# Fitting a minibinder to a putative MoxR protein

The starting design was a 66-residue minibinder, built from a helix and strands, and it had no convincing predicted position on its target, a putative MoxR protein from bacteria.

The binder began as: QFRELREQFFRMFREVIEVLRDSGDPEDVSVSMEVNPDGSFTVSVHFGPEGARIRFFFPPRFPRRQ

The target was: MGRKLDACLSAINEVILGKEAQVRLAMTCLVGGGHLLIEDLPGMGKTTLSHALAKILGLSYQRIQFTSDLLPGDILGTSVFDRDSGQFTFHPGPIFAELVLADEINRATPKSQSALLEAMEEGQVSIEGATRLLPDPFFVIATQNPPLRCPSRSSTAS

Predicted structure:
């Protein structure tokens, strides 16, 4: 019976008004084990949607702002040698959350985009020969919504 | 807990997409589906010419144990 889901939808729709179809589809996608790419969403607070979903569903949450400076290690995490143990210690990146908002992914390098996409496809990350599972559930909301002011002509910048 | 709901909602997702497609003007909502060679699955939804454009990606690890 879908009573818990209906309650979640009602709670989200009280925070996000006028987007009932979009919220319903996003929720269905999350439960079905899929991921969401928002290519254009006029007048919608992507951060607000992500926070509402995480809060109401009780999911851990991370936002990753994609920029040209972002490296794959900034997303996935790094292994650092620990002198006390004589072993490498893994420091998880922000991708180790149940719900991840990957904001403006088109602004990052292809390597950083690929790191995100591989994590989404595999449900795991491989860092320096070690494979680590991502949380379950694992849901990504990615955006590639460029600035609305097109007269600026910044598209030639890297 | 989410694992138990996952299967119930796969069917709901299909039903929601069909309702949106049937109840709206076809020019107002367009839906396309793509199955990739690796078994992954993409649904693209346009909410009209100036509306939202949202893509849903489902990775290939769909079997529960495999």
């Amino acid at each position: 019976m879908g009573r818990k889901l209906d309650a979640c939808l009602s709670a989200i729709n009280e925070v996000i008004l006028g987007k009932e179809a979009q919220v319903r589809l996003a929720m269905t996608c999350l439960v079905g084990g899929g991921h969401l790419l928002i290519e254009d969403l006029p007048g919608m607070g992507k951060t607000t949607l992500s926070h509402a979903l995480a809060k109401i569903l009780g999911l851990s949450y991370q936002r990753i702002q994609f920029t040209s400076d972002l490296l794959p290690g900034d997303i996935l995490g790094t292994s650092v040698f620990d002198r006390d143990s004589g072993q490498f210690t893994f420091h998880p990146g922000p991708i180790f959350a149940e719900l991840v908002l990957a904001d403006e992914i088109n602004r990052a390098t292809p390597k950083s985009q690929s790191a995100l996409l591989e994590a989404m496809e595999e449900g795991q990350v491989s860092i320096e020969g070690a494979t680590r599972l991502l949380p379950d559930p694992f849901f990504v909301i990615a955006t590639q919504n460029p600035p609305l002011r097109c007269p600026s002509r910044s598209s030639t910048a890297s | 807990q989410f694992r138990e709901l996952r299967e119930q909602f796969f069917r709901m997702f299909r039903e929601v997409i069909e309702v949106l497609r049937d109840s709206g003007d076809p020019e107002d909502v367009s839906v396309s589906m793509e199955v990739n060679p690796d078994g992954s699955f993409t649904v693209s939804v346009h909410f009209g010419p100036e509306g939202a454009r949202i893509r849903f990606f489902f990775p290939p690890r769909f079997p529960r144990r495999q």

Every structure here was computed, and every effect on binding was judged from a modelled interface, not measured. In each round, a script made several changes to the best binder so far, the incumbent.

## Round 1: glutamine 1 to serine, phenylalanine 13 to leucine, phenylalanine 58 to aspartate

Were these changes adopted, the prediction ran, the target would be held more weakly. Two aromatic rings went, but neither design had a reliable placement, so contacts could not explain the result.

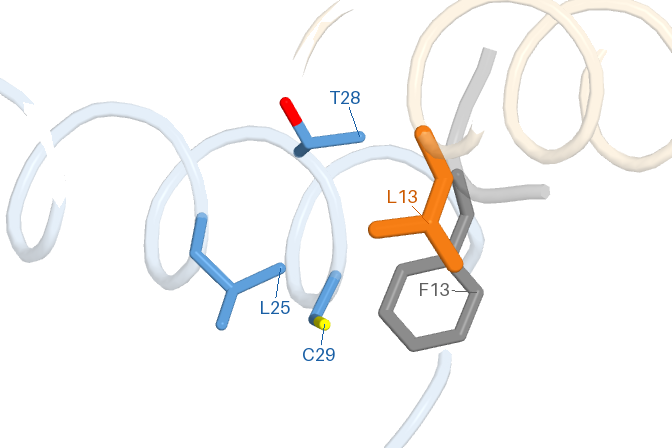
Phenylalanine 13 to leucine, with the old side chain gray, the new one orange, and target Leu25, Thr28 and Cys29 blue. The close-ups each come from a single predicted structure, whose polar contacts are dashed; the text goes by what most predictions agree on, which may be fewer bonds.

## Round 2: phenylalanine 9 to tryptophan, valine 16 to alanine, phenylalanine 56 to asparagine

This variant behaved as a compromised binder in the prediction. Asparagine made the third strand more polar, but with the binder still unplaced, the cause stayed open.

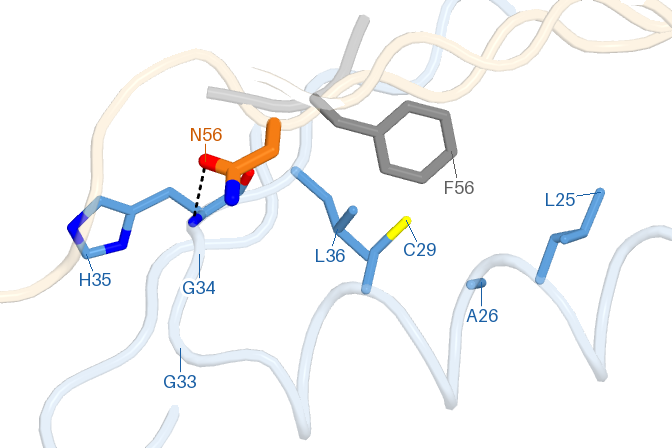
Phenylalanine 56 to asparagine, with target Leu25, Cys29 and Leu36.

## Round 3: isoleucine 17 to tryptophan, leucine 20 to valine, glycine 51 to arginine, arginine 61 to serine

These changes seemed to hurt predicted binding. Two lay in the helix and two in loops, and again there was no trustworthy interface to interpret. The starting design stayed.

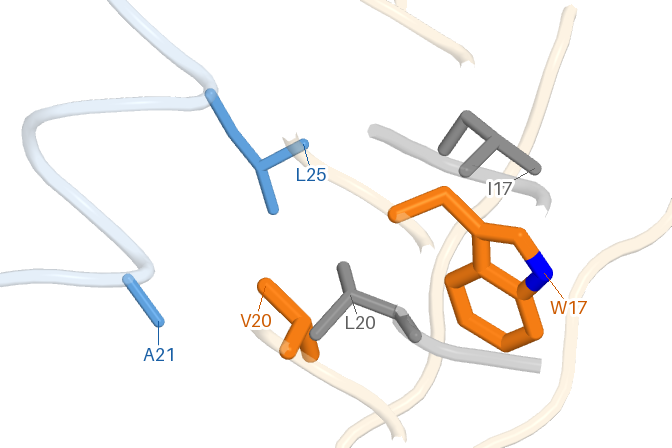
Leucine 20 to valine and isoleucine 17 to tryptophan, with target Ala21 and Leu25.

## Round 4: valine 19 to isoleucine, isoleucine 54 to methionine, phenylalanine 56 to leucine

Carrying these changes, the binder was greatly improved in predicted binding and became the incumbent. It now had a definite position. On its helix, Ile19 lay against target Arg24, Leu25 and Thr28. On its third strand, Met54 met target Gln22, Leu25 and Leu36, while Leu56 met target Cys29 and Leu36.

That strand also paired, backbone to backbone, with a target strand. All three changes kept hydrophobic character, so better shape matching was the likely gain, though none could be credited alone.

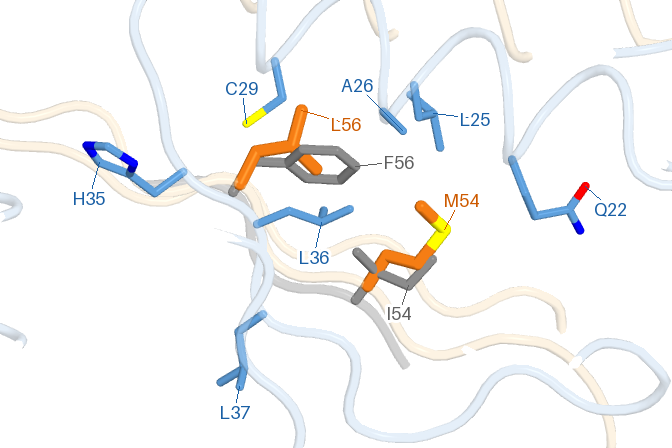
Phenylalanine 56 to leucine and isoleucine 54 to methionine, with target Gln22, Leu25, Cys29 and Leu36.

## Round 5: arginine 53 to tyrosine, phenylalanine 57 to glutamine, arginine 64 to lysine

With these adopted, the target was expected to be held far more weakly. In the incumbent, Arg53 made backbone hydrogen bonds with target Glu39 and Asp40, while Phe57 made one with target His35 and rested against target Glu121. Binder Arg64 only grazed the surface. The variant lost its clear placement, perhaps because both ends of the paired strand were disturbed.

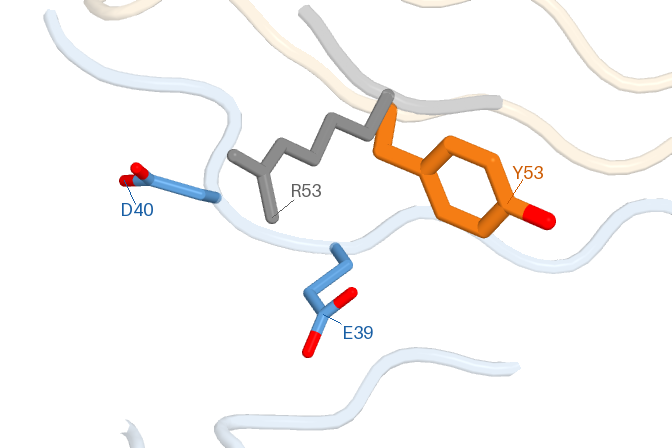
Arginine 53 to tyrosine, with target Glu39 and Asp40.

## Round 6: isoleucine 19 to leucine, glutamate 50 to isoleucine, arginine 53 to lysine

This variant was modelled as a severely compromised binder, with no dependable position. Two changes were conservative, but they fell on the binder's packed Ile19 and strand-pairing Arg53. The third removed a loop charge that only brushed target Pro42. The contacts did not reveal which mattered.

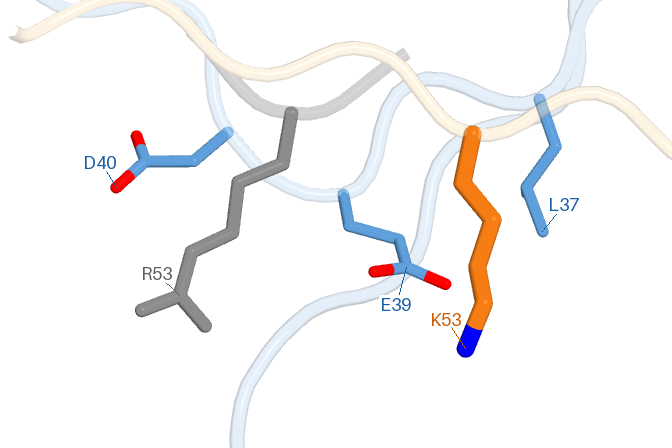
Arginine 53 to lysine, laid onto the incumbent's pose, with target Leu37, Glu39 and Asp40.

## Round 7: glutamate 15 to threonine, leucine 56 to valine, arginine 65 to glutamate

These changes appeared to hurt computed binding. Binder position 15 still touched target Thr28, and position 65 remained unengaged. Binder Val56 kept target Cys29 but traded Leu36 for Leu25, while binder Phe58 shifted from target Cys29 to Gly33. Valine may have been too short to fill leucine's space.

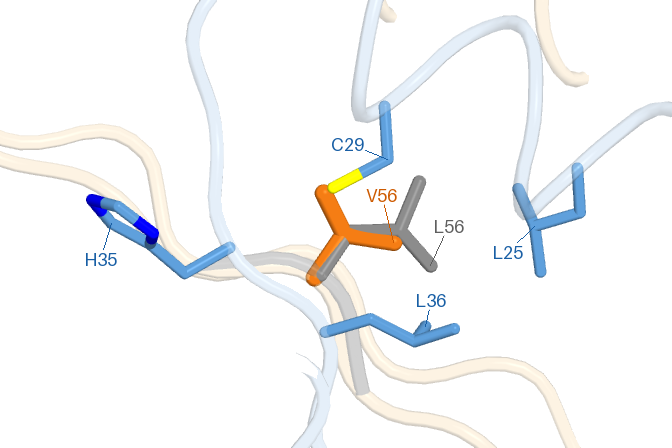
Leucine 56 to valine, with target Leu25, Cys29 and Leu36.

## Round 8: isoleucine 19 to glutamate, alanine 52 to leucine, methionine 54 to glutamine

Against the incumbent, this binder was badly impaired in predicted binding and could no longer be placed reliably. Its Ile19 and Met54 had both covered target Leu25, and charged or polar replacements probably suited that greasy surface poorly. Enlarging binder Ala52, which had touched target Leu41, may also have contributed.

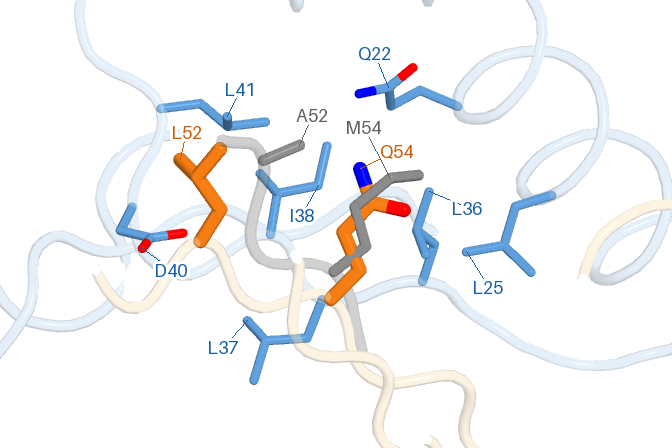
Methionine 54 to glutamine and alanine 52 to leucine, with target Gln22, Leu25, Leu36 and Leu41.

## Round 9: phenylalanine 9 to alanine, arginine 55 to serine, phenylalanine 62 to leucine

Were these adopted, the target would be held more tightly, by the prediction, and all three were carried forward. Binder Ser55 kept the backbone hydrogen bond to target Leu37 but gave up arginine's packing there and its salt bridge to target Glu39. Binder positions 9 and 62 had no lasting contact before or after. The contacts did not explain the gain, but that salt bridge was evidently dispensable.

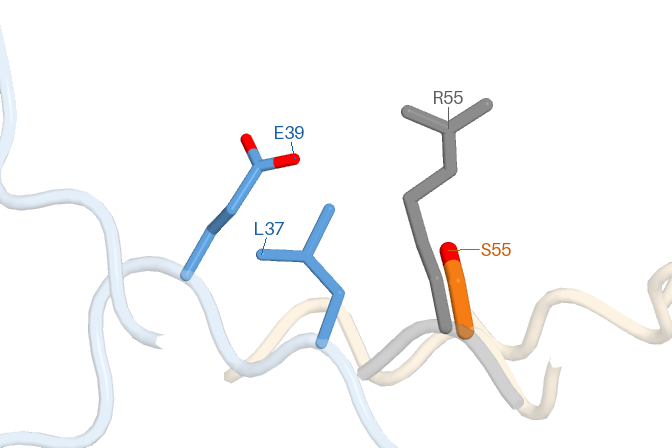
Arginine 55 to serine, with target Leu37 and Glu39.

## Round 10: aspartate 22 to glutamate, serine 23 to histidine, alanine 52 to glutamate, proline 60 to alanine

This variant behaved as an improved binder in the computation and became the incumbent. Where binder Ala52 had simply touched target Leu41, Glu52 formed a salt bridge with target Lys19, hydrogen-bonded to target Gln22, and packed against that residue and Met44.

On the binder's helix, Glu22 preserved the salt bridge to target Arg24, and His23 reached target Glu20 as well as Ala21. Binder Ala60 lost a marginal contact with target Glu121. The new polar contacts plausibly helped, although no change was isolated.

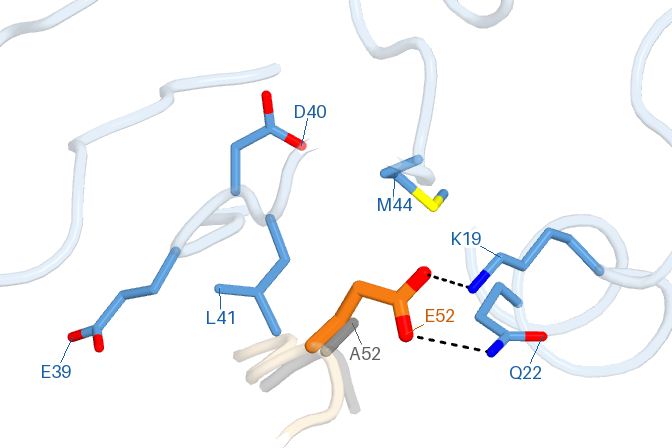
Alanine 52 to glutamate, with target Lys19, Gln22, Leu41 and Met44.

## Round 11: arginine 6 to glutamate, glycine 48 to tyrosine, phenylalanine 57 to threonine

These changes seemed to hurt predicted binding badly. Binder positions 6 and 48 had no persistent target contact. Binder Thr57 kept the backbone bond to target His35 but lost the ring's packing against target Glu121.

Elsewhere, binder Pro59 left Glu121, binder Met12 left target Thr28, and binder Asp38 came near Glu121, bringing two negative charges together. The ring may have helped set the binder's orientation.

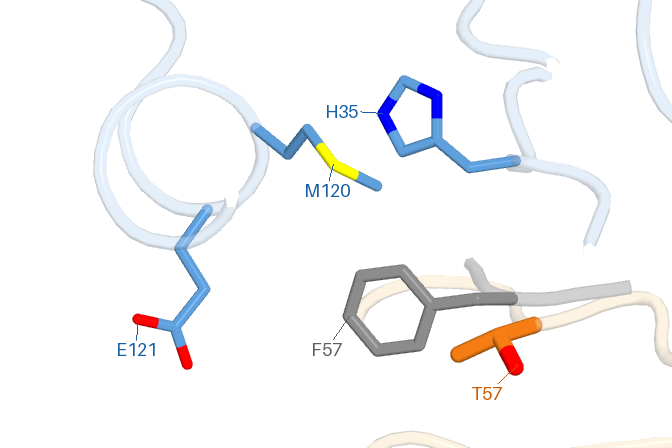
Phenylalanine 57 to threonine, with target His35, Met120 and Glu121.

## Round 12: glutamate 22 to alanine, glutamate 50 to tryptophan, glutamate 52 to alanine

Carrying these, the binder was sharply impaired in modelled binding. Its Ala22 lost the salt bridge to target Arg24, and its Ala52 exchanged the contacts with target Lys19, Gln22 and Met44 for Leu41. Binder Trp50 found no steady partner, where glutamate had skimmed target Leu41. Losing two salt bridges together was the likeliest cost.

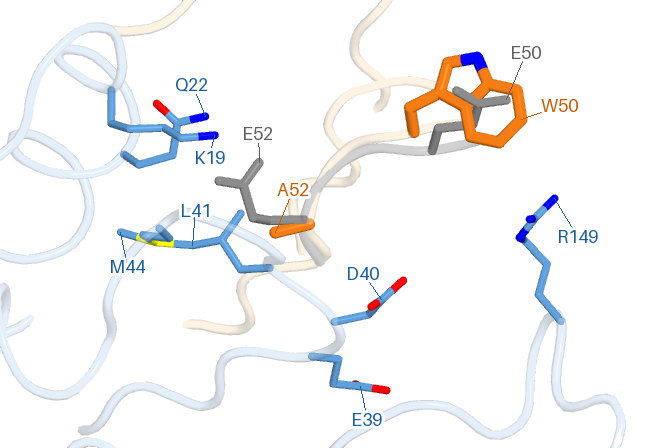
Glutamate 52 to alanine and glutamate 50 to tryptophan, with target Lys19, Gln22, Leu41 and Met44.

## Round 13: glutamate 52 to arginine, phenylalanine 57 to isoleucine, arginine 65 to valine

Adopting these was predicted to loosen the hold on the target. Binder Arg52 made a salt bridge to target Asp40 in place of Lys19, and binder Ile57 kept its backbone bond but lost target Glu121. Binder position 65 stayed free.

The binder's Phe47 left target Ala21 and, along with its Met54, reached target Leu41, while its Pro59 met target His35. The new contacts apparently did not repay those lost.

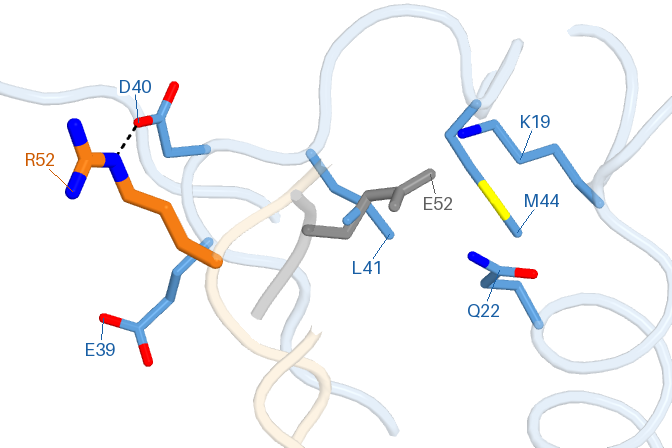
Glutamate 52 to arginine, with target Lys19, Gln22 and Asp40.

## Round 14: histidine 46 to tyrosine, glutamate 52 to glutamine, methionine 54 to arginine, phenylalanine 57 to threonine

This variant came out of the prediction as a heavily compromised binder, without a settled position. Binder His46 had made no regular target contact. The other changes removed the charge facing target Lys19, put a charge where methionine had met target Leu25 and Leu36, and took away the ring beside target Glu121. Any of these could have been costly.

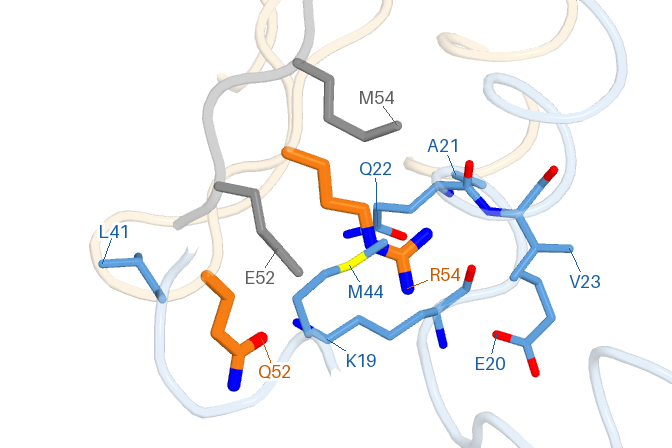
Glutamate 52 to glutamine and methionine 54 to arginine, laid onto the incumbent's pose, with target Lys19, Gln22 and Met44.

## Round 15: arginine 53 to methionine, phenylalanine 57 to histidine, phenylalanine 58 to glutamate

These changes seemed to do great harm to computed binding, and the placement became uncertain. The incumbent's Arg53 had a salt bridge with target Glu39, which methionine could not make. Its Phe58 lay over target Cys29 and Gly32 through Gly34, where exposed backbone probably suited a flat ring better than a carboxylate. Histidine also made binder position 57 more polar.

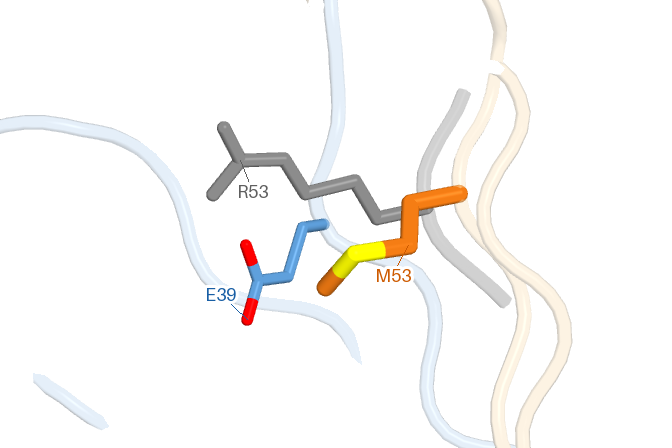
Arginine 53 to methionine, with target Glu39.

## Round 16: histidine 23 to tyrosine, glycine 51 to methionine, phenylalanine 57 to threonine

With these changes, the binder fell far below the incumbent in predicted binding. Its Tyr23 retained target Glu20 and Ala21, and its position 51 remained peripheral. The pattern of round 11 returned: binder positions 57 and 59 lost target Glu121, binder Met12 lost target Thr28, and binder Asp38 approached Glu121. Threonine 57 was the only shared change, making it the leading suspect.

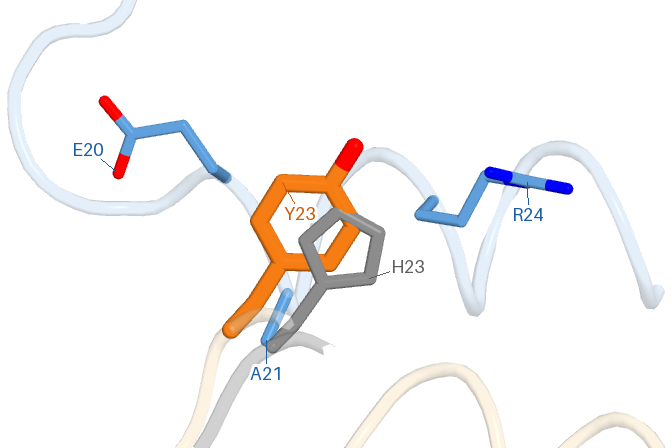
Histidine 23 to tyrosine, with target Glu20, Ala21 and Arg24.

## Round 17: leucine 20 to isoleucine, glutamate 22 to histidine, proline 59 to threonine, arginine 65 to methionine

Had these been adopted, the predicted hold on the target would have been far weaker. Binder His22 lost the salt bridge to target Arg24, and binder Thr59 and Phe57 both came off target Glu121. The binder's Glu15 left target Thr28, while its Ile19 gained target Ala21. Binder positions 20 and 65 had little contact to lose, so the losses at the two edges of the interface offered the likelier explanation.

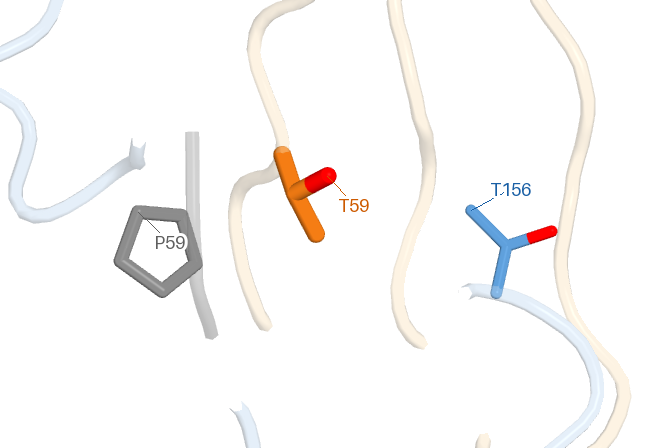
Proline 59 to threonine, with the old binder laid onto the new pose and target Thr156 drawn.

## Round 18: isoleucine 19 to lysine, leucine 56 to glutamine, phenylalanine 57 to threonine

This variant behaved as a seriously compromised binder in the prediction, with no credible placement. Binder Ile19 had packed against target Arg24, Leu25 and Thr28, where lysine would bring like charges together. Binder Gln56 offered a polar amide where leucine had met target Cys29 and Leu36. Both probably added to the suspected cost of losing the binder's Phe57.

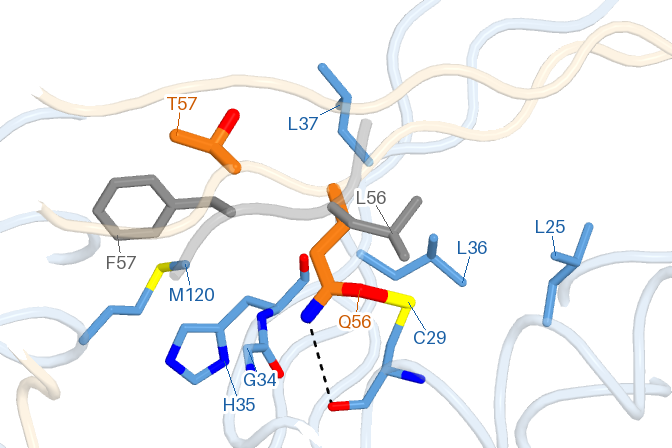
Leucine 56 to glutamine and phenylalanine 57 to threonine, with target Cys29, His35 and Leu36.

## What this target wanted

The best design overall came from round 10 and combined the changes of rounds 4, 9 and 10. It had a confidently modelled interface and was predicted to bind far better than the start.

Its sequence was: QFRELREQAFRMFREVIEILREHGDPEDVSVSMEVNPDGSFTVSVHFGPEGERMSLFFPARLPRRQ

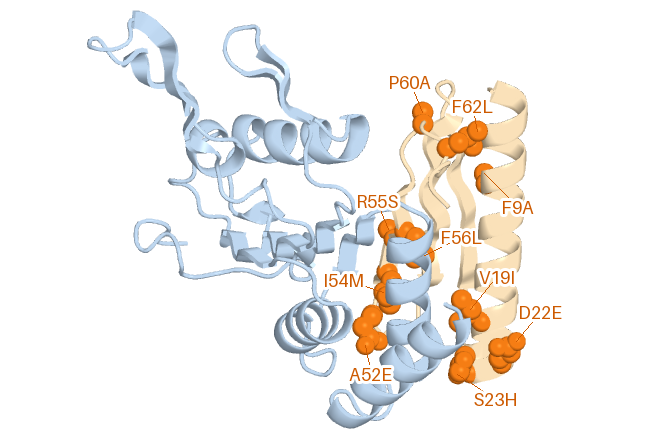
The final complex, with the target pale blue, the binder pale orange, and side chains that differ from the start as orange spheres.

The predictions favored a binder strand whose positions 53, 55 and 57 paired with the backbone of target Glu39, Leu37 and His35, and serine was enough at 55. Beside it they favored a well-fitted hydrophobic core, with binder Ile19, Met54 and Leu56, supported by Val16, Val45 and Phe47, covering the surface around target Leu25, Cys29 and Leu36. They also preferred binder Phe58 over the target's glycines, and binder Phe57 and Pro59 against target Glu121.

At the rim, the predictions favored complementary charges: binder Glu22 for target Arg24, binder Glu52 for target Lys19, and binder Arg53 for target Glu39. They disfavored variants that made the core polar, removed those charges or replaced Phe57, and even some with conservative core changes. Because changes always came in groups, each preference for a single position remained an inference.